Student: The target is a Microbacterium protein of the polyketide cyclase / dehydrase and lipid transport family: MLGSSVEVHVDRESVAAGDDVVSHAAVVRVRRGARLSAVIEQVSPDVRVAGWSWVVKVDGVTAAVWSVDHGVQLLIADRRVTQKSVTILFRYFLQIDPVWLFARLEQGARPNREALRAEYQAR

The starting design is a 93-residue minibinder: MTIEELLIELHDLVRRGPMTPAAIRRIEALFRELYRKERRLERRLRRLERRFAAAGDAAALAAVRRNMEELRDVGWSTALLRRVFERRKRAAQ

Folding the sequences together gives this model.
Amino acid sequence: MLGSSVEVHVDRESVAAGDDVVSHAAVVRVRRGARLSAVIEQVSPDVRVAGWSWVVKVDGVTAAVWSVDHGVQLLIADRRVTQKSVTILFRYFLQIDPVWLFARLEQGARPNREALRAEYQAR
Amino acid sequence: MTIEELLIELHDLVRRGPMTPAAIRRIEALFRELYRKERRLERRLRRLERRFAAAGDAAALAAVRRNMEELRDVGWSTALLRRVFERRKRAAQ
Repeated sequence: MLGSSVEVHVDRESVAAGDDVVSHAAVVRVRRGARLSAVIEQVSPDVRVAGWSWVVKVDGVTAAVWSVDHGVQLLIADRRVTQKSVTILFRYFLQIDPVWLFARLEQGARPNREALRAEYQAR
Repeated sequence: MTIEELLIELHDLVRRGPMTPAAIRRIEALFRELYRKERRLERRLRRLERRFAAAGDAAALAAVRRNMEELRDVGWSTALLRRVFERRKRAAQ
């Protein structure tokens, strides 16, 4: 059996427009075969602010919306993660409501923060 | 405090904290500091944009412009939180 763990290369966007030029990148080891939803939750941002929403990219694919109050809302199948490594990026989507955001992405909206913010404000 | 630290503390205080006179004064002070830092960051980004445009450094220019877009989003978030604060402050009077 090749390795019992998967390397998760995780990062998040700044909530402060780059004022904190500090990298948030880390490498986290998770159990091989864990569900994607469990992996995303395990590596979710340390900045746990109710009302903030995050769009999660997994190996470049928009895969979920994450928030403190709603956890992982998957846009793709909750597959088991068995690859040697995976890259996960948490994209900060401001105070756009996570339930609304998930529904819009599920309907095929592009994951463009500026456009979705404008759409959310107009509703 | 950094902009990130200010945003985190302000969200906690405004959404979950009591609206006592002392809390209101603290929140006002934090917003003033946040606005000052946001304006300072905007000036820095505009200065960098001019420099990289003049130098013809397309990659650096694109990166600065992305950060300028991010700062506009921070401004929207700050304004939204301010509206919540004003509503809660009025309700406490």

Where do they meet?

Tutor: Binder helix 1 lies against target loops bearing Val15, Ala16, Asp19, Val49 and Trp52. Helix 2 reaches the target's Asp19, and helix 3 meets its Ala17, Leu94, Gln95, Arg113 and Arg117. The structures are all models, so every effect on binding is a prediction, not a measurement.

Student: The first step is His11Phe/Val74Asp. In helix 1, His11 rests on the target's Val49 and hydrogen-bonds to Trp52 and Gln95; in helix 3, Val74 touches its Ala16. What happens?

Tutor: The variant is predicted to bind far worse, with no reliable placement on the target. Phenylalanine cannot make histidine's hydrogen bonds, and aspartate may dislike a nonpolar neighbor.

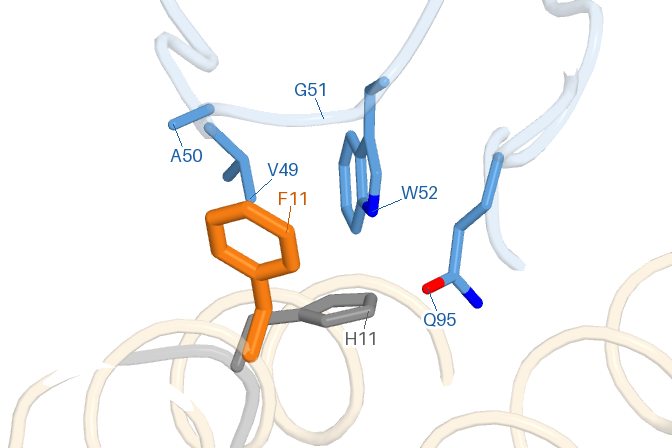
His11Phe laid onto the earlier pose near target Val49, Trp52 and Gln95, with the old side chain gray, the new orange and target residues blue. In every panel, a dashed line is a polar contact in that particular model; only those that persist from model to model count as bonds in the text.

Student: What about Leu7Glu/Leu41Ile? Leu7 lies against the target's Trp52, and Leu41, in helix 2, against its Asp19.

Tutor: It is inferior to the start by the score, and its position is uncertain. A charge probably suits the tryptophan ring poorly, though isoleucine's branching could also matter.

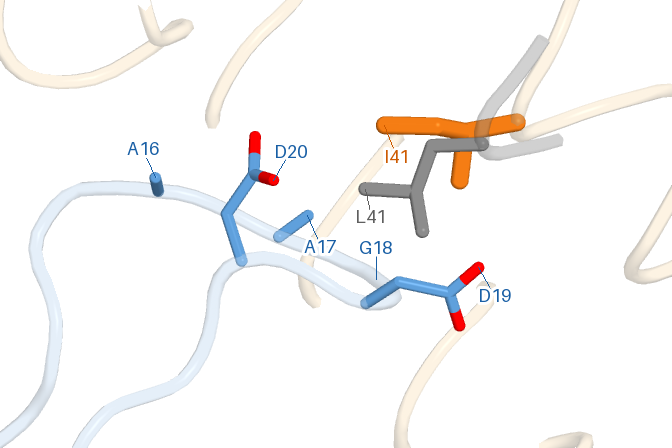
Leu41Ile beside the target loop from Ala16 to Asp20.

Student: And Thr2Lys/Leu80Ser? Thr2, just before helix 1, grazes the target's Asp19, while Leu80 in helix 3 contacts its Gln95.

Tutor: Predicted binding is worse, again without a dependable complex. Serine may be too small to cover Gln95.

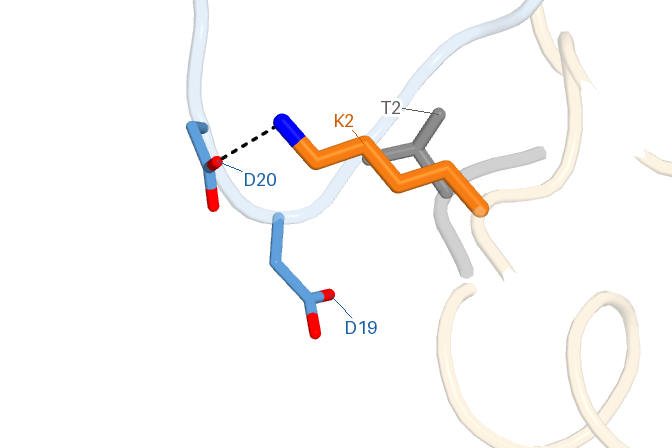
Thr2Lys near target Asp19 and Asp20.

Student: Next is Ile3Val/Leu7Arg. Ile3 sits on the target's Ala16 and Asp19, and Leu7 on its Trp52.

Tutor: This is far inferior by the score, and the binder finds no clear position. Both charged replacements of Leu7 accompany losses, suggesting a nonpolar preference, although neither comes alone.

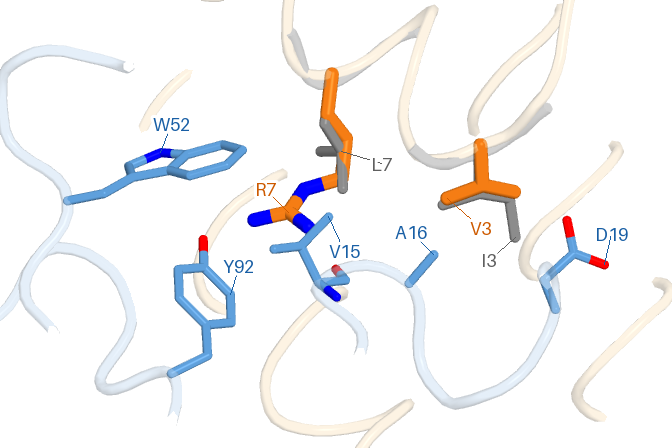
Ile3Val/Leu7Arg laid onto the earlier pose near target Ala16, Asp19 and Trp52.

Student: How does Glu38Met/Glu70Asp fare? Glu38 in helix 2 has no lasting target contact. Glu70 in helix 3 touches the target's Ala17 and forms a salt bridge with Arg113.

Tutor: It is predicted to bind better and becomes the running best. Asp70 keeps both interactions on a shorter side chain, Met38 stays off the target, and binder Trp76 leaves Gln95. The contacts don't explain the gain.

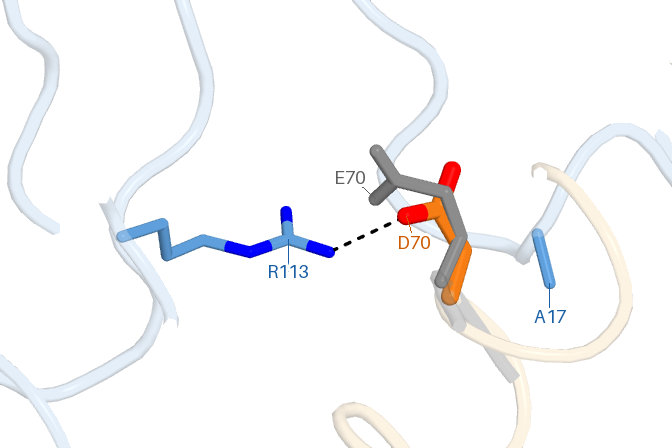
Glu70Asp with target Ala17 and Arg113.

Student: From there, Ser77Gln/Leu81Tyr, in helix 3? Ser77 touches the target's Leu94 and hydrogen-bonds to Gln95, which Leu81 only brushes.

Tutor: By the score, it is inferior. Gln77 hydrogen-bonds to the target's Tyr92 and Gln95, and Tyr81 to Trp52 and Gln95. However, binder His11 loses its hydrogen bond to Trp52 and its packing there and on Gln95, so the larger residues may displace it.

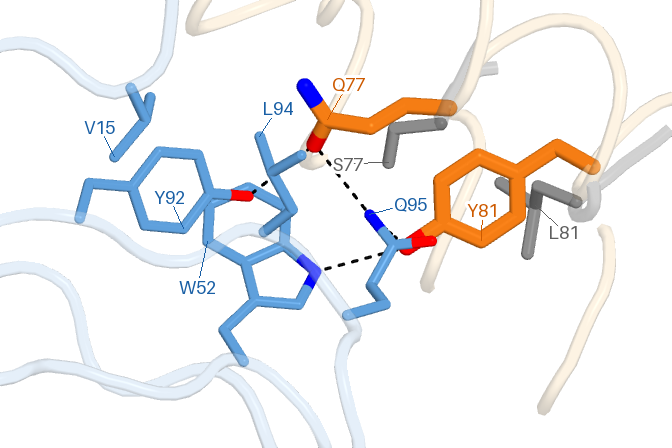
Ser77Gln/Leu81Tyr among target Trp52, Tyr92, Leu94 and Gln95.

Student: Then Ile8Val/Asp73Glu. Ile8 contacts the target's Val47, Val49 and Trp52. Asp73 lies on its Leu94 and pairs with Arg113 and Arg117.

Tutor: It is predicted to bind much worse, with no trustworthy arrangement to inspect. Glutamate keeps the charge, but its extra length may not fit.

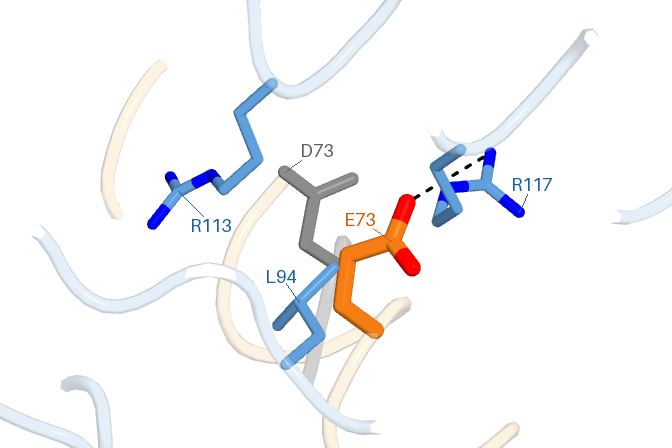
Asp73Glu near target Leu94, Arg113 and Arg117.

Student: What of Arg44Lys/Leu71Lys? Arg44 in helix 2 makes a salt bridge with the target's Asp19, and Leu71 in helix 3 covers its Ala17.

Tutor: The score puts it far below the running best. Lys44 loses the bridge, Lys71 hardly reaches Ala17, and binder Leu41 shifts from Asp19 to Ala17. Lysine seems to reproduce neither arginine's reach nor leucine's nonpolar cover.

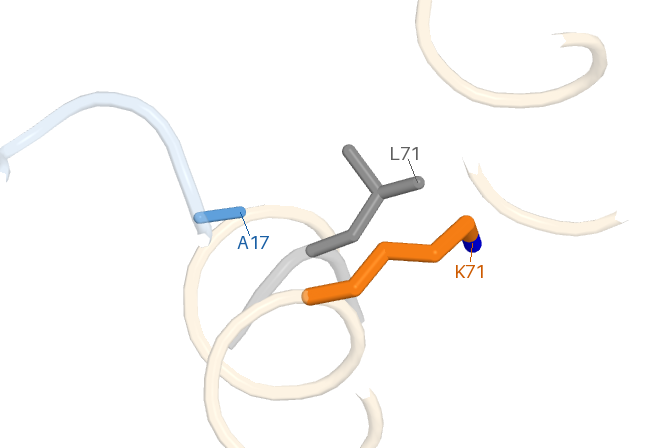
Leu71Lys beside target Ala17.

Student: And Asp70Tyr/Trp76Leu? Asp70 meets the target's Ala17 and Arg113. Trp76 spans its Leu94, Arg117 and Gln121, hydrogen-bonding to the last.

Tutor: Predicted binding is far worse, and the docking is unresolved. Losing either the negative charge or the broad ring could be responsible.

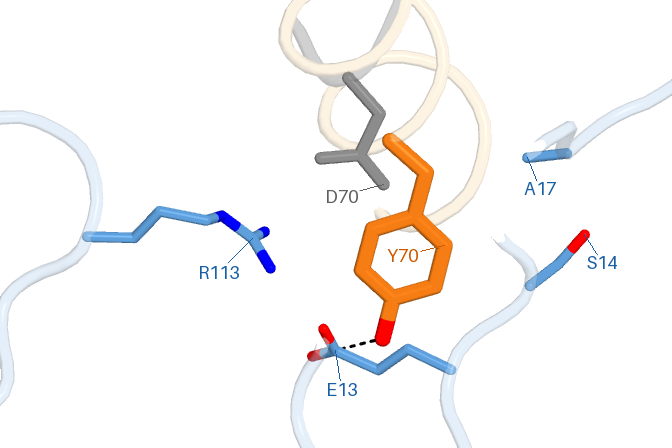
Asp70Tyr near target Ala17 and Arg113.

Student: Now Leu41Met/Leu71Phe, where the leucines touch the target's Asp19 and Ala17, respectively.

Tutor: It is greatly inferior by the score, with no convincing complex. Both replacements are nonpolar, so shape may matter along this loop.

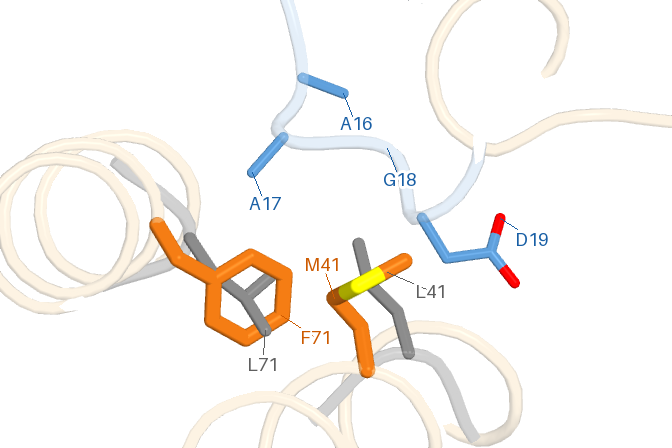
Leu41Met/Leu71Phe by the target loop from Ala16 to Asp19.

Student: What about Glu4Met/Val74Leu? Glu4 pairs with the target's Arg12 and touches Val15, but sits near the like-charged Asp20. Val74 now only skims its Val15, Ala17 and Leu94.

Tutor: It is predicted to bind worse. Met4 contacts Val15, Asp20 and Val47 but cannot form the salt bridge. Leu74 makes no lasting contact, and binder Leu71 leaves Ala17. These losses may outweigh any relief from repulsion.

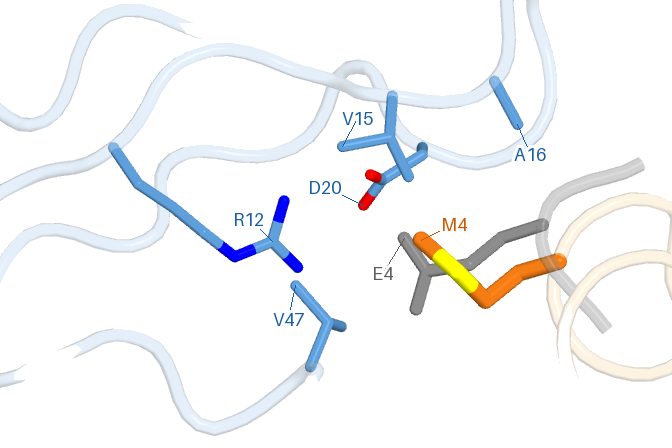
Glu4Met among target Arg12, Val15, Asp20 and Val47.

Student: Next, Asp73Gly/Val84Gln. Asp73 still touches the target's Leu94 and bridges to Arg113 and Arg117; Val84, farther along helix 3, is clear of the target.

Tutor: This is superior by the score and becomes the running best. Gly73 gives up the salt bridges, and Gln84 makes no steady contact. Binder Trp76 regains Gln95, and Glu69 now rests on the target's Glu114. Removing a side chain may let the helix settle better, though Gln84 could contribute.

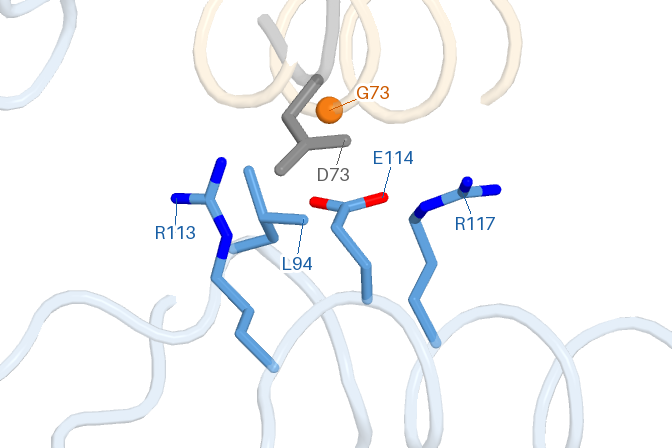
Asp73Gly near target Leu94, Arg113, Glu114 and Arg117.

Student: On that design, Leu41Gln/Leu81Phe? Leu41 now lies on the target's Gly18, and Leu81 grazes its Gln95.

Tutor: It is predicted to bind far worse. Gln41 hydrogen-bonds to the Ala17 backbone and touches Asp19, while Phe81 still only grazes Gln95. Nothing in these contacts accounts for so large a drop.

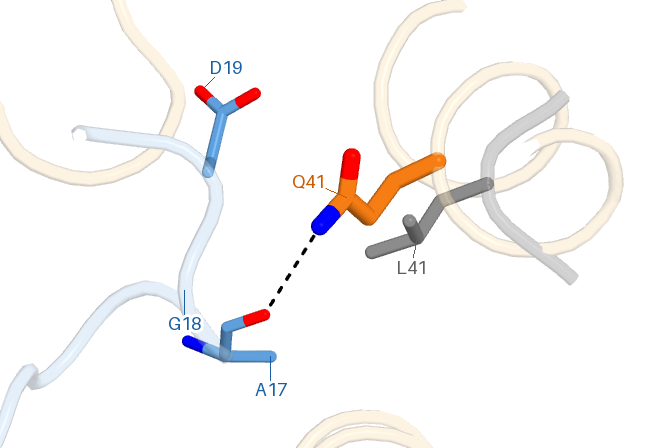
Leu41Gln with target Ala17, Gly18 and Asp19.

Student: And Ile8Val/Arg15Lys, in helix 1? Ile8 contacts the target's Val47, Val49 and Trp52, while Arg15 lightly touches its Ala50, Gly51 and Gln95.

Tutor: Predicted binding is better, and both substitutions join the running best. Val8 keeps only Val49, but Lys15 hydrogen-bonds to Gln95 and the Ala50 backbone, plausibly explaining the gain. Since valine is tolerated here, Asp73Glu looks the likelier cause of the earlier Ile8Val/Asp73Glu loss.

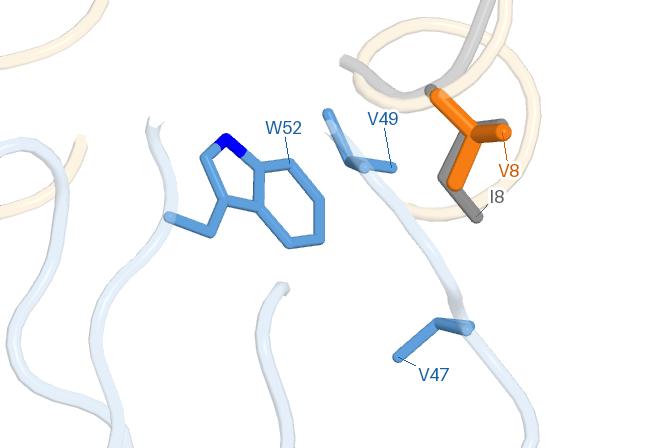
Ile8Val beside target Val47, Val49 and Trp52.

Student: What about Glu69Lys/Leu71Ile? Glu69 is near the target's like-charged Glu114, and Leu71 covers its Ala17.

Tutor: The result is far inferior by the score. Lys69 scarcely meets Arg113 or Glu114, and Ile71 loses Ala17. Every replacement of Leu71 accompanies a large loss, hinting that leucine's shape matters.

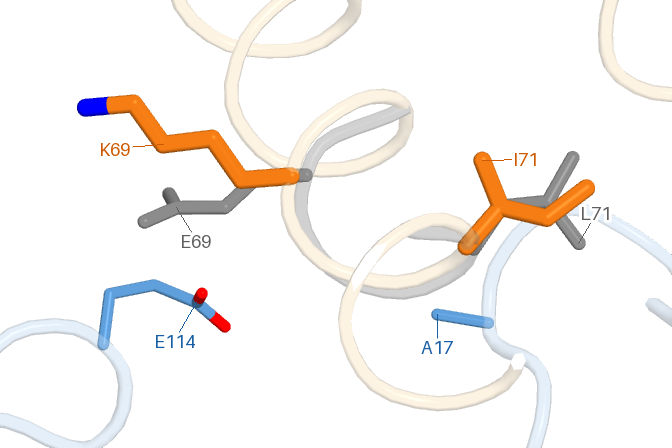
Glu69Lys/Leu71Ile near target Ala17 and Glu114.

Student: Then His11Phe/Gly73Asp. His11 touches the target's Val49, Trp52 and Gln95, hydrogen-bonding to Trp52; Gly73 just brushes its Leu94.

Tutor: It is predicted to bind worse. Phe11 keeps the packing without the hydrogen bond. Asp73 restores the bridges to Arg113 and Arg117, but binder Lys15 and Trp76 lose their hydrogen bonds, which may cost more.

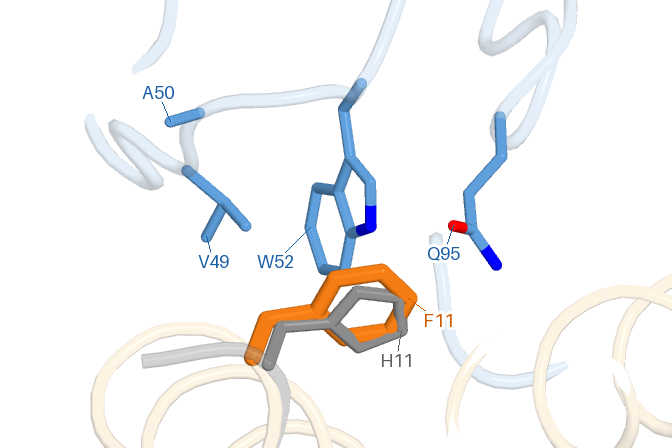
His11Phe with target Val49, Ala50, Trp52 and Gln95.

Student: How about Lys15Glu/Trp76Phe? Lys15 bonds to the target's Ala50 and Gln95. Trp76 covers its Leu94, Gln95, Ile96, Arg117 and Tyr120, and hydrogen-bonds to Gln121.

Tutor: Predicted binding is much worse. Glu15 cannot donate lysine's hydrogen bonds and barely reaches Ala50. Phe76 touches just Leu94, Arg117 and Gln121, with no hydrogen bond, and binder Asp70 and Leu71 leave Ala17. Both substitutions probably contribute.

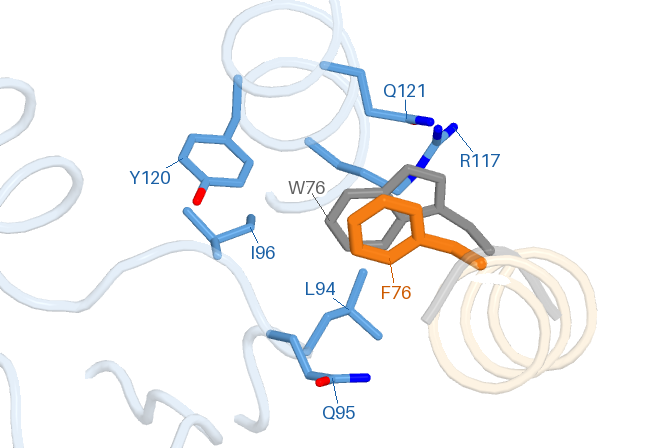
Trp76Phe among target Leu94, Gln95, Ile96, Arg117, Tyr120 and Gln121.

Student: And Gly73Asp/Thr78Val? Gly73 skims the target's Leu94, and Thr78 in helix 3 has no stable target contact.

Tutor: It is inferior by the score. Asp73 again bridges to Arg113 and Arg117, while Val78 stays off the target. The contacts offer no clear explanation.

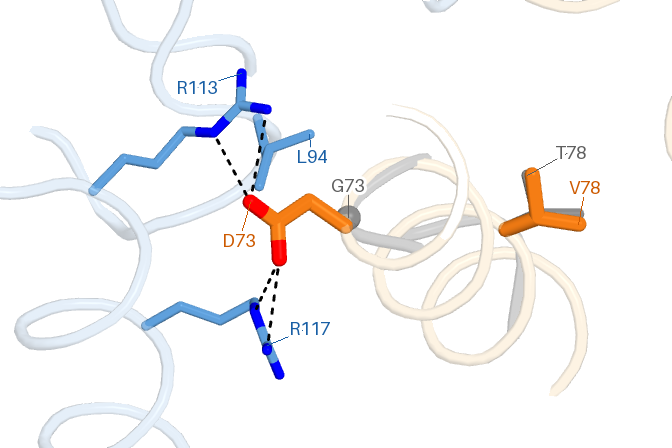
Gly73Asp/Thr78Val with target Leu94, Arg113 and Arg117.

Student: What about Glu5Gln/Gly73Asp? Glu5 in helix 1 is off the interface, and Gly73 has only that light touch on the target's Leu94.

Tutor: This is predicted to bind worse. Gln5 makes no steady contact, and Asp73 forms its bridges, but binder Trp76 trades its hydrogen bond to Gln121 for packing. Aspartate accompanies a loss with each different partner, suggesting that its bulk or the cost of burying its charge outweighs the bridges.

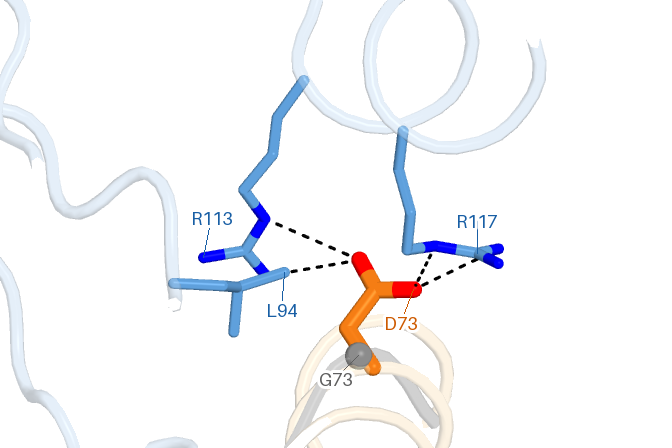
Gly73Asp beside target Leu94, Arg113 and Arg117.

Student: Which design is best overall?

Tutor: The one carrying Ile8Val/Arg15Lys/Glu38Met/Glu70Asp/Asp73Gly/Val84Gln. It is predicted to bind far better than the start, with a confidently modeled interface: MTIEELLVELHDLVKRGPMTPAAIRRIEALFRELYRKMRRLERRLRRLERRFAAAGDAAALAAVRRNMEDLRGVGWSTALLRRQFERRKRAAQ

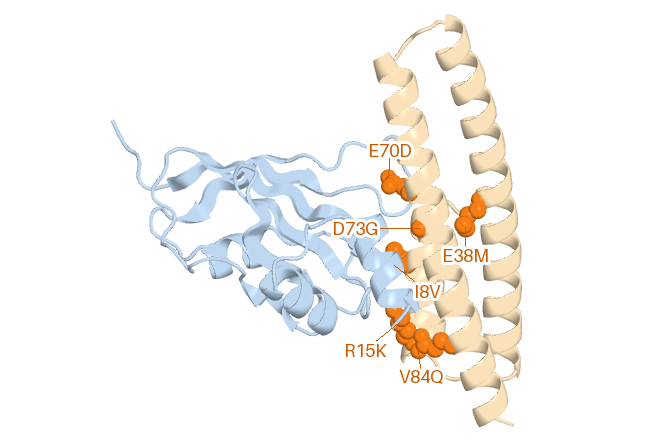
The final complex, with the target pale blue, the binder pale orange and side chains differing from the start as orange spheres.

Student: So what does this target want from a binder?

Tutor: Substitutions come in pairs, so individual preferences are inferences. In helix 1, the predictions favor nonpolar residues at 3, 7 and 8 against the target's Ala16, Trp52 and Val49. They also favor Glu4 opposite its Arg12, His11 hydrogen-bonding to its Trp52, and Lys15 donating to its Ala50 and Gln95.

Along the target's Ala17 to Asp19 loop, they favor leucines at binder positions 41 and 71, with Arg44 supplying a salt bridge. In helix 3, they favor Asp70 facing the target's Arg113, glycine at 73, a small polar Ser77 beside its Gln95, and Trp76 spread from its Leu94 to Gln121.

The predictions disfavor charge at binder position 7, phenylalanine at 11, acids at 73, smaller side chains at 76 and added bulk at 77 and 81. An extra salt bridge or hydrogen bond is not enough if the neighboring residues fit less well.